# Substitutions in a nanobody against a Paulinella YCII-related protein

The target is a YCII-related domain-containing protein from Paulinella, possibly a single domain of it.

Target sequence: MPWFVKTEVFRESRDQLGLFLEAHQNWIRELQAKGQPILSGFLVKNNKSPGGGLFLFYADNYSEAEKLIQQDPLIVNNCVQWELYEWVGAIK

Starting nanobody (both chains are numbered sequentially, with no antibody scheme): QVQLQESGGGLVQAGGSLRLSCAASGSISSIYIAGWYRQAPGKQRELVAVIFSTYAVYADSVKGRFTISRDNAKNTVYLQMDSLRPEDTAVYYCNASFRDRLRDQYWGQGTQVTVSS

The predicted pose of the binder on its target:
């Protein structure tokens, strides 16, 4: 089953970002309550530059993964630049 | 064509209340995310409240005094503003996205709220 990674960087550091970040966190909790396996957290550089986030989640394919993240309050409100990747790994 | 229309602004004494409305019209689906912003003269626009699903989120400066809500049947978003202060004086704008066009952002024209001491 494919896993996907969404990375995000804040477009601009504004006080308003905190409210959309809270809306985003509620969206994640809503998905988790429905059984969506999601890991979510901040990405921080050593010089404490403006933050971003990383999401690991399951989807059937890239198209379905993209549909899911388009519901994200941060993306809907253009708060972030984002990239979406399928996470492909070998376990030995 | 999609339009958002604010109403309910006006002049009020400090400690008073106002209820702002933002009605969406046009060939559209239901509101997905909506928010209220405000801009005072000489200041940057700031986000005041957001409603998403069953959740409402507020700026610290208005928490406990303002309540955002919506009526999905009317495609309308409200901002109940209680215990108003002179520093709440601003033009208030609503913003919304719709379920059938999540990538589009729509803005109202703004409504003036003036709180006198």
């Amino acid at each position: 089953m494919p896993w996907f990674v969404k990375t995000e960087v804040f477009r601009e550091s504004r006080d308003q970002l905190g409210l959309f970040l809270e809306a985003h966190q509620n969206w994640i909790r809503e998905l988790q309550a429905k059984g969506q396996p999601i890991l979510s957290g901040f990405l921080v550089k050593n010089n404490k530059s403006p933050g971003g986030g990383l999401f690991l989640f399951y989807a059937d394919n890239y198209s379905e993964a993209e549909k899911l993240i388009q519901q994200d309050p941060l993306i809907v409100n253009n708060c972030v630049q984002w990239e979406l990747y399928e996470w492909v790994g070998a376990i030995k | 064509q999609v339009q958002l229309q604010e109403s309910g602004g006006g002049l009020v004494q400090a400690g008073g209340s106002l209820r702002l409305s933002c009605a969406a019209s046009g060939s559209i689906s239901s509101i997905y995310i909506a928010g209220w912003y405000r801009q005072a003269p000489g200041k940057q626009r700031e986000l005041v409240a957001v409603i998403f699903s069953t959740y409402a989120v507020y700026a610290d400066s208005v928490k406990g005094r303002f309540t955002i809500s919506r009526d999905n049947a009317k495609n309308t978003v409200y901002l109940q503003m209680d215990s108003l202060r002179p520093e709440d004086t601003a033009v208030y704008y609503c913003n919304a996205s719709f379920r059938d066009r999540l990538r589009d952002q729509y803005w109202g024209q703004g409504t003036q709220v003036t709180v006198s001491s």

All structures and changes in binding described here are computed predictions, and none is a measurement.

## Round 1: Y58W

With Y58W, the design ranks lower than the starting nanobody, and the substitution is dropped. Tyr58, in the binder's CDR2, only grazes the target's Leu19. With tryptophan there, no reliable bound arrangement emerges. The larger ring may be hard to accommodate, but so faint an original contact explains little.

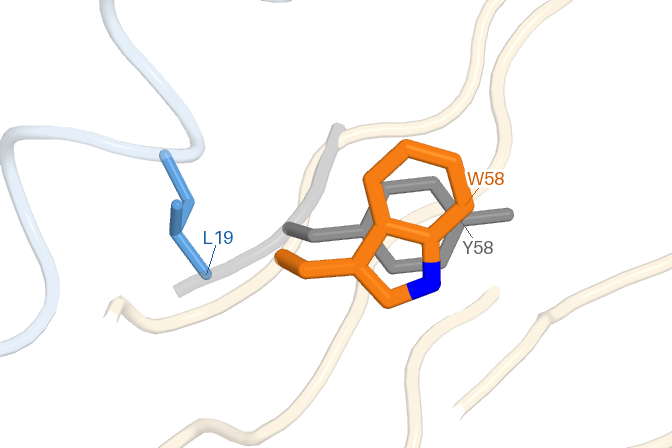
Y58W beside the target's Leu19, with the old side chain gray, the new one orange and target residues blue. The close-ups each come from a single predicted structure, whose polar contacts are dashed; a bond that most other predictions lack is treated as absent in the text.

## Round 2: S97A

Predicted affinity is far lower with S97A. The binder's Ser97, in CDR3, only brushes the target's Val76, yet removing its hydroxyl leaves the placement of the nanobody uncertain. The contacts do not account for this. A serine hydroxyl can steady its own loop, which is one possible reason. The starting design stays.

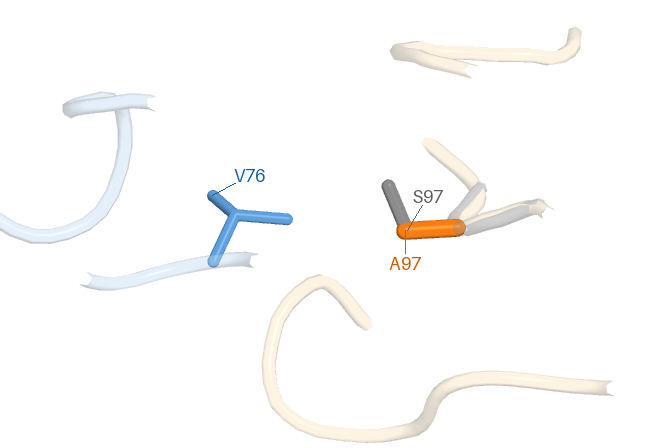
S97A near the target's Val76, with the variant laid onto the earlier design's pose.

## Round 3: Y32I

Y32I ranks far below the starting design and is discarded. In CDR1, Tyr32 hydrogen-bonds to the backbone of the target's Gln71 and lies against Gln71 and Val76. The isoleucine variant has no dependable pose. Its side chain is hydrophobic but shorter and unable to hydrogen-bond, so the loss may involve both the ring and its polar tip.

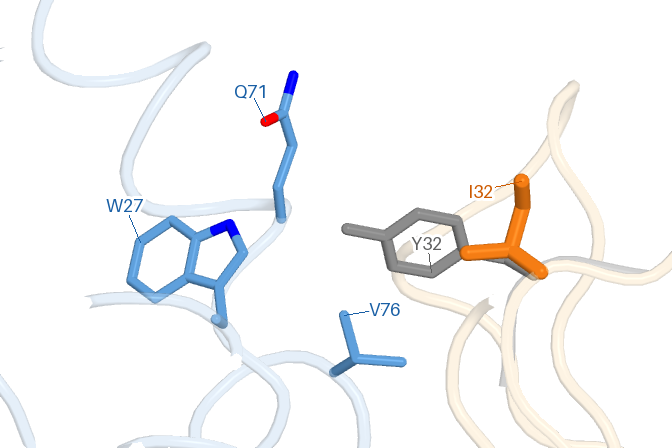
Y32I overlaid on the earlier pose, with the target's Trp27, Gln71 and Val76.

## Round 4: V50P + Y55F + Y58F

Together, V50P + Y55F + Y58F give a much lower predicted affinity, and none is kept. All lie in CDR2: Val50 rests on the target's Phe20, Tyr55 on Asn26 and Glu30, and Tyr58 skims Leu19. The variant cannot be placed with confidence. Proline removes a backbone hydrogen-bond donor and may distort the strand, but both tyrosines also lose their hydroxyls, so the cause is unresolved.

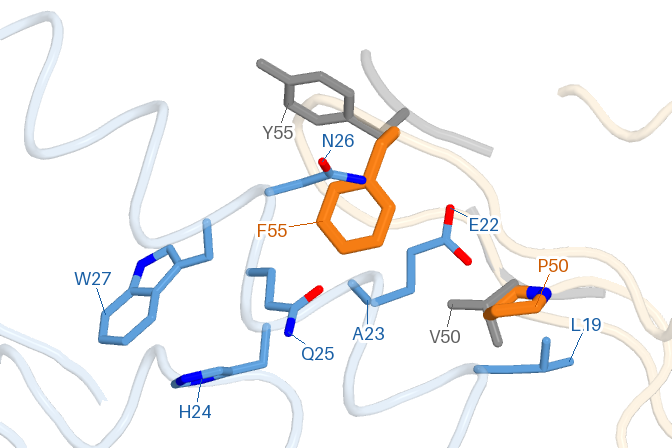
Y55F and V50P overlaid on the earlier pose, with target residues including Leu19, Ala23, Asn26 and Trp27.

## Round 5: L102M

The design ranks much lower with L102M, so leucine stays. The binder's Leu102, in CDR3, packs against the target's Gln71, whereas the methionine variant yields no trustworthy complex. Both residues are hydrophobic and similar in size. Leucine's branched, less flexible shape may matter, although the contacts alone do not explain so large a change.

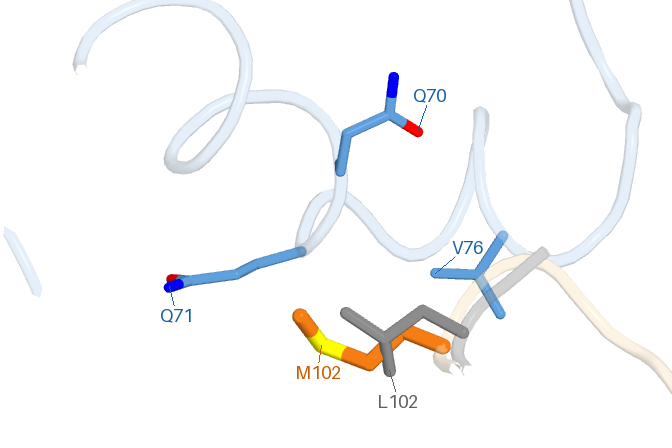
L102M with the target's Gln70, Gln71 and Val76.

## Round 6: F52Y

F52Y ranks higher than the starting nanobody and becomes the best design so far. In CDR2, Phe52 sits against the target's Trp27 and Pro73. Tyrosine keeps the Trp27 contact, trades Pro73 for packing against Glu30, and hydrogen-bonds to that glutamate. Elsewhere, the binder's Leu102 gains contact with the target's Val76.

A hydroxyl is a natural partner for a carboxylate. The new bond may help in this design, though its effect cannot be separated from the changes in packing.

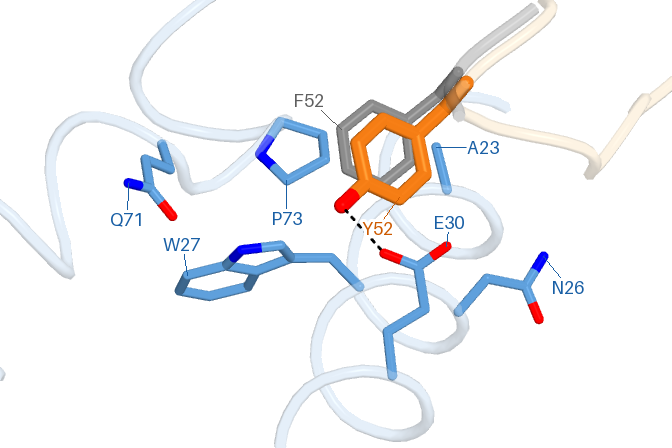
F52Y among target residues including Trp27, Glu30 and Pro73.

## Round 7: Q105N

Against the new best design, Q105N has a far lower predicted affinity and is rejected. Gln105, in CDR3, hydrogen-bonds to the backbone of the target's Val76 and to Asn77. With asparagine, the bound position becomes uncertain. The amide group is the same, but the side chain is one carbon shorter, which suggests that these bonds depend on reach.

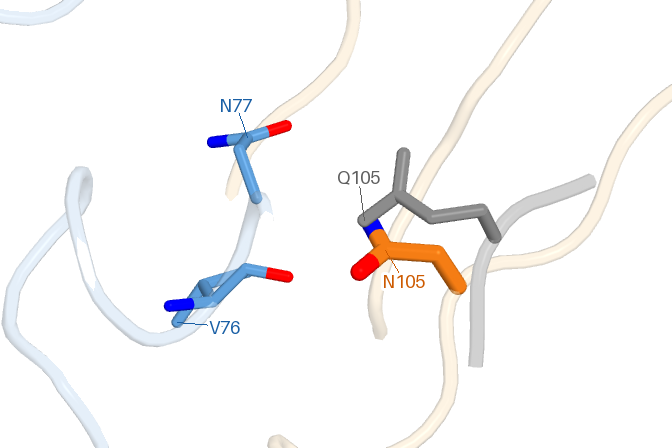
Q105N beside the target's Val76 and Asn77.

## Round 8: Y55H

Y55H ranks about level with the best design so far and is not adopted in this round. The binder's Tyr55 lies against the target's Asn26 and Glu30. Histidine keeps the Asn26 contact and replaces the packing against Glu30 with a hydrogen bond. The two interactions appear to be of similar value, a reminder that a new hydrogen bond need not be a net gain.

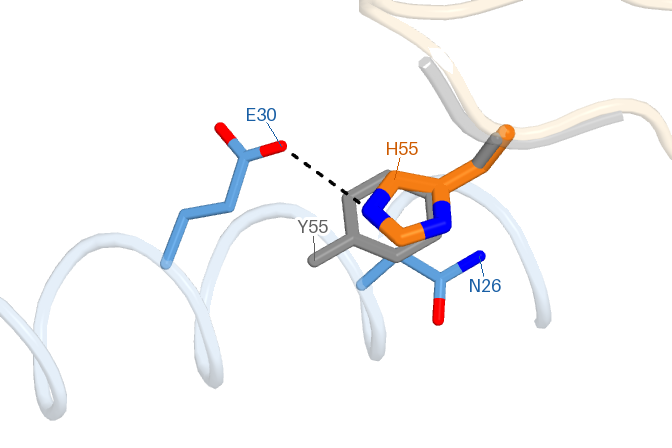
Y55H with the target's Asn26 and Glu30.

## Round 9: Y52L + S53F + Y55V

Predicted affinity falls far lower with Y52L + S53F + Y55V, and the set is dropped. Beforehand, the binder's Tyr52 and Ser53 hydrogen-bond to the target's Glu30, while Tyr52 also covers Trp27 and Tyr55 leans on Asn26 and Glu30. Afterwards, no convincing pose is found. Surrounding a carboxylate with nonpolar side chains plausibly leaves it without partners, though no single substitution can be blamed.

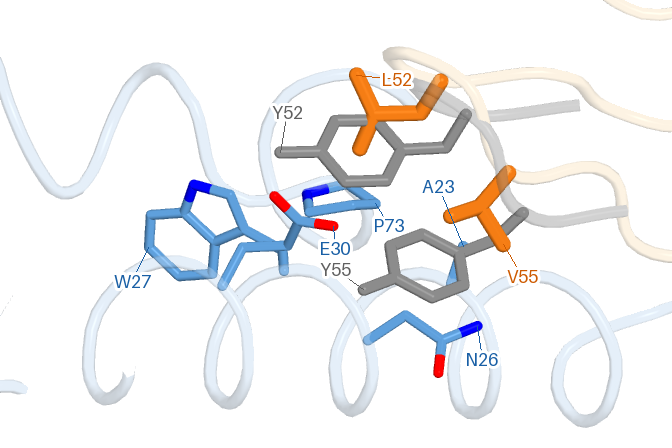
Y52L and Y55V near target residues including Asn26, Trp27 and Glu30.

## Round 10: I33L + Y52F + Y55H

The combination I33L + Y52F + Y55H ranks lower, leaving the F52Y design in place. In CDR1, Leu33 touches the target's Pro73 and Val76 just as Ile33 does. Phe52 returns to Trp27 and Pro73 and gives up Glu30, while His55 keeps Asn26 and hydrogen-bonds to Glu30.

Y55H alone is neutral in round 8, so suspicion falls on the other substitutions or on their combination. This round cannot distinguish those possibilities.

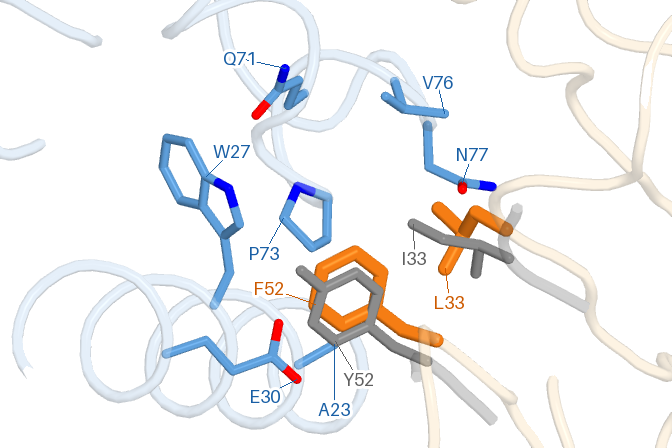
Y52F and I33L with target residues including Trp27, Glu30, Pro73 and Val76.

## Round 11: Y55H + Y58M + D104E

Y55H + Y58M + D104E has a higher predicted affinity, and all three substitutions enter the best design so far. His55 again keeps the target's Asn26 and exchanges packing for a hydrogen bond at Glu30. Met58 grazes Leu19, as tyrosine does, and neither aspartate nor glutamate at CDR3 position 104 has a lasting contact with the target.

The contacts leave this gain unexplained, since the only new bond comes from a substitution that is neutral alone. An indirect effect on the loops is possible.

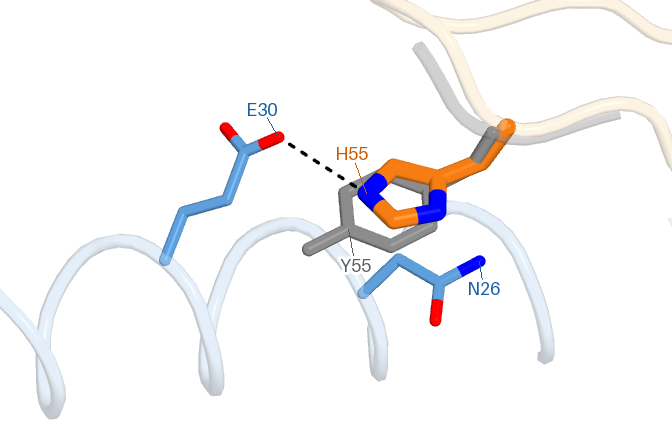
Y55H beside the target's Asn26 and Glu30.

## Round 12: I33F

Predicted affinity is essentially unchanged by I33F, so isoleucine is retained. The binder's Ile33 rests on the target's Pro73 and Val76. Phenylalanine keeps Pro73, loses Val76 and reaches Phe20, Ala23 and Asn77, while the binder's Leu102 picks up the target's Gln70. There seems to be room for a larger hydrophobic group, but touching more of the target brings no clear advantage.

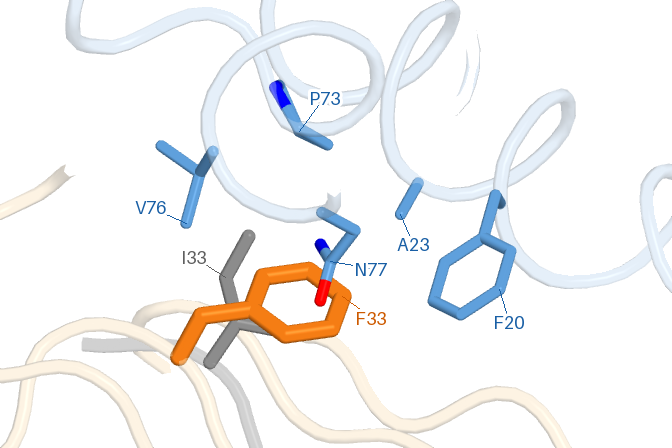
I33F with the target's Phe20, Ala23, Pro73, Val76 and Asn77.

## Round 13: Y32Q

With Y32Q, the nanobody ranks far lower, and Tyr32 stays. Glutamine could in principle replace tyrosine's hydrogen bond to the backbone of the target's Gln71, but it lacks the ring that lies against Gln71 and Val76. No well-defined complex results. Taken with Y32I, this suggests that neither hydrophobicity nor polarity alone is enough here.

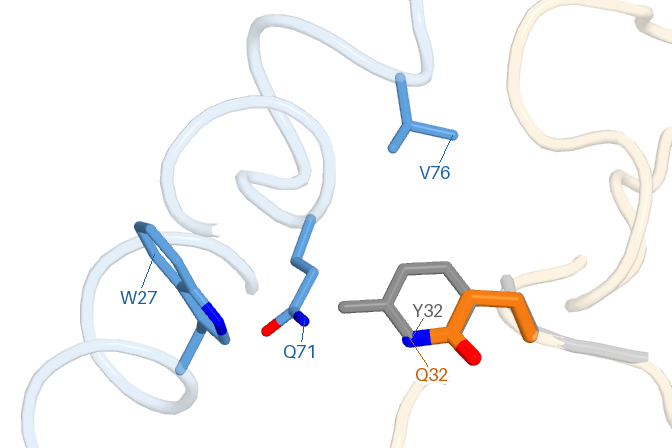
Y32Q overlaid on the earlier pose, with the target's Trp27, Gln71 and Val76.

## Round 14: Y52N + H55R + L102H

Y52N + H55R + L102H ranks much lower and is set aside. In the best design so far, Tyr52 lies against the target's Asn26, Trp27 and Glu30, His55 touches Asn26, and both hydrogen-bond to Glu30. Leu102 rests on Gln71 and Val76. The variant has no reliable pose. Arginine might pair with a glutamate, but the set also removes an aromatic ring at 52 and makes 102 polar, so the individual effects are unknown.

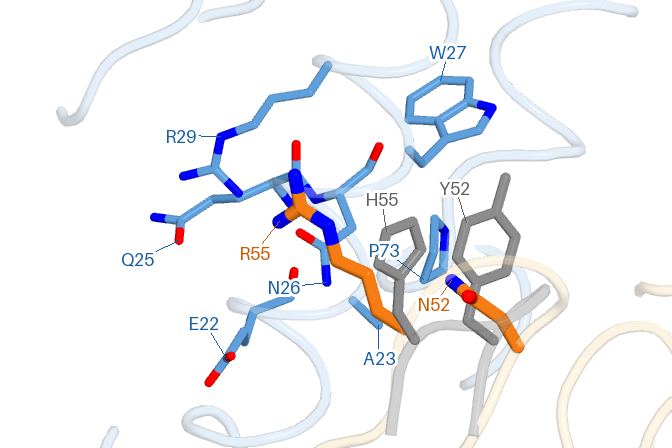
Y52N and H55R overlaid on the earlier pose, with target residues including Asn26, Trp27 and Arg29.

## Round 15: V57S

V57S gives a higher predicted affinity and is carried forward. In CDR2, Val57 packs against the target's Leu19 and Glu22. Serine preserves both contacts and adds a hydrogen bond to Glu22. The binder's Tyr52 also gains contact with the target's Ala23, and the Gln105 bond to Asn77, present in earlier designs, reappears.

A small hydroxyl-bearing side chain probably suits this spot because it gives the carboxylate a partner without crowding the helix.

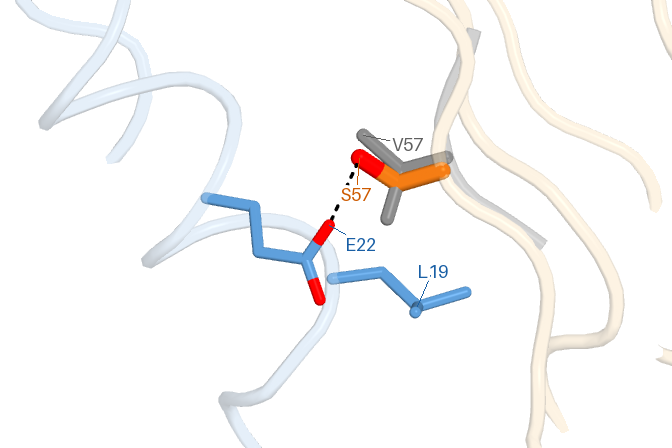
V57S beside the target's Leu19 and Glu22.

## Round 16: Y52E + S97D + Q105R

The design carrying Y52E + S97D + Q105R ranks far lower and is not kept. The substitutions replace Tyr52 on the target's helix around Trp27 and Glu30, Ser97 at the fringe of Val76, and Gln105 with its bonds to Val76 and Asn77. The resulting pose is uncertain. Glu52 may repel the target's Glu30, but the new charges in CDR3 could be just as disruptive.

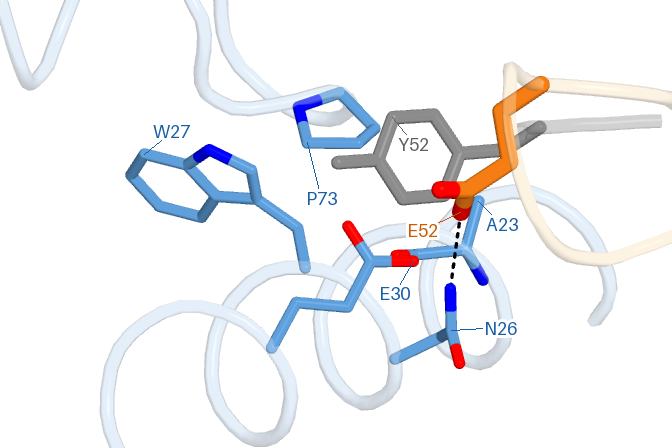
Y52E among the target's Ala23, Asn26, Trp27, Glu30 and Pro73.

## Round 17: S57H

Predicted affinity is much lower with S57H, and serine remains. The binder's Ser57 fits against the target's Leu19 and Glu22 and hydrogen-bonds to the latter. The histidine variant cannot be positioned reliably. Histidine can also donate a hydrogen bond, so size is the likelier problem: valine and serine both fit where a ring apparently does not.

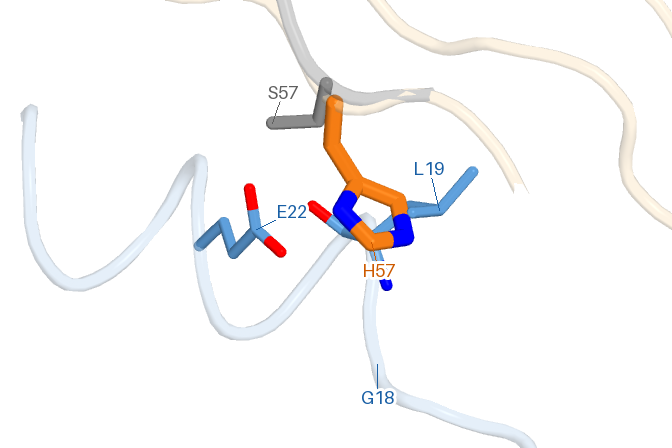
S57H overlaid on the earlier pose, with the target's Gly18, Leu19 and Glu22.

## Round 18: H55A + N95D + S97G

H55A + N95D + S97G ranks well below the best design so far, a large drop, and is discarded. Ala55 still touches the target's Asn26 but loses histidine's hydrogen bond to Glu30. In CDR3, Asp95 skims Asn77 as asparagine does, while Gly97 loses serine's faint contact with Val76. The binder's Ile33 also comes away from Val76.

The lost bond, the added charge and a more flexible loop could each contribute. As in round 2, the loss of Ser97 accompanies a steep decline.

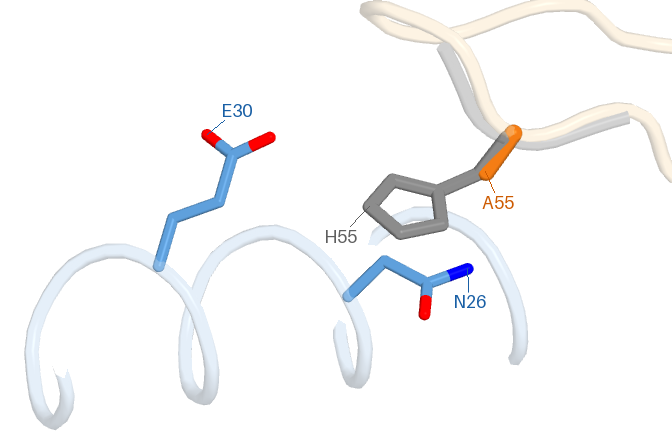
H55A with the target's Asn26 and Glu30.

## Round 19: Y52F

Y52F ranks about the same as the best design so far, which keeps its tyrosine. Phe52 retains the target's Ala23, Asn26 and Trp27 and gains Pro73, but loses both the packing and the hydrogen bond at Glu30.

The hydroxyl that accompanies the gain in round 6 thus appears dispensable here, perhaps because His55 now also serves Glu30. The value of a substitution can depend on its neighbors.

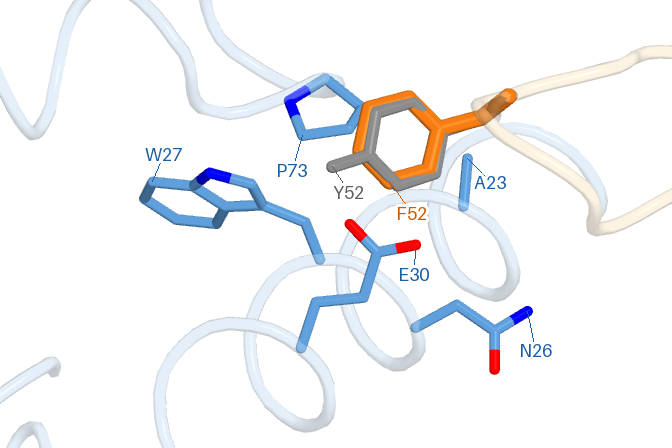
Y52F among the target's Ala23, Asn26, Trp27, Glu30 and Pro73.

## The final design

The best design overall comes from round 15 and carries F52Y + Y55H + V57S + Y58M + D104E. It ranks far higher than the starting nanobody, and its predicted interface is moderately confident.

Final sequence: QVQLQESGGGLVQAGGSLRLSCAASGSISSIYIAGWYRQAPGKQRELVAVIYSTHASMADSVKGRFTISRDNAKNTVYLQMDSLRPEDTAVYYCNASFRDRLREQYWGQGTQVTVSS

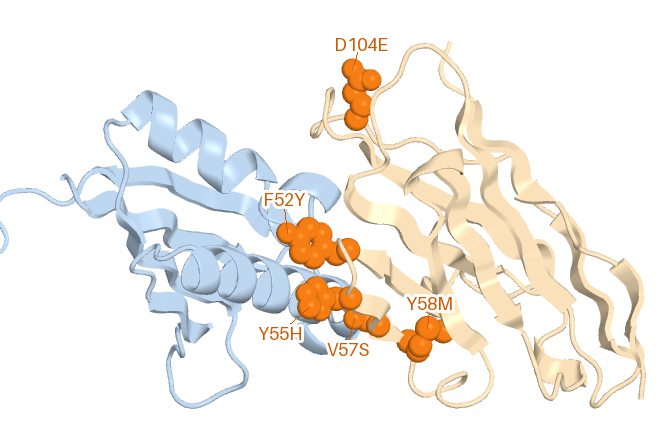
The whole final complex, with the target pale blue, the binder pale orange and side chains that differ from the start as orange spheres.

## What this target wants from a binder

Along the target's helical stretch from Leu19 to Glu30, the predictions favor hydrophobic packing combined with hydrogen-bond donors for the glutamates. The binder's framework Leu47 and CDR2 Val50 cover Leu19 and Phe20, although neither is varied alone. Position 52 suits an aromatic ring against Trp27, with tyrosine and phenylalanine comparable in the final setting. Ser53 and His55 supply donors to Glu30, though tyrosine at 55 does about as well in a direct comparison. Position 57 favors a small donor, serine, facing Glu22.

From the target's Gln71 to Asn77, the predictions favor keeping the binder's original side chains. Tyr32 provides both a ring and a hydrogen bond, Leu102 a branched hydrophobic surface, and Gln105 an amide with enough reach. Position 33 accepts isoleucine or phenylalanine. Ser97 is worth preserving despite its slight contact.

The predictions disfavor bulk at 57, tryptophan at 58, and even conservative changes such as S97A, L102M and Q105N. Combinations that strip the polar partners from Glu30 also rank far lower, though their individual substitutions remain untested.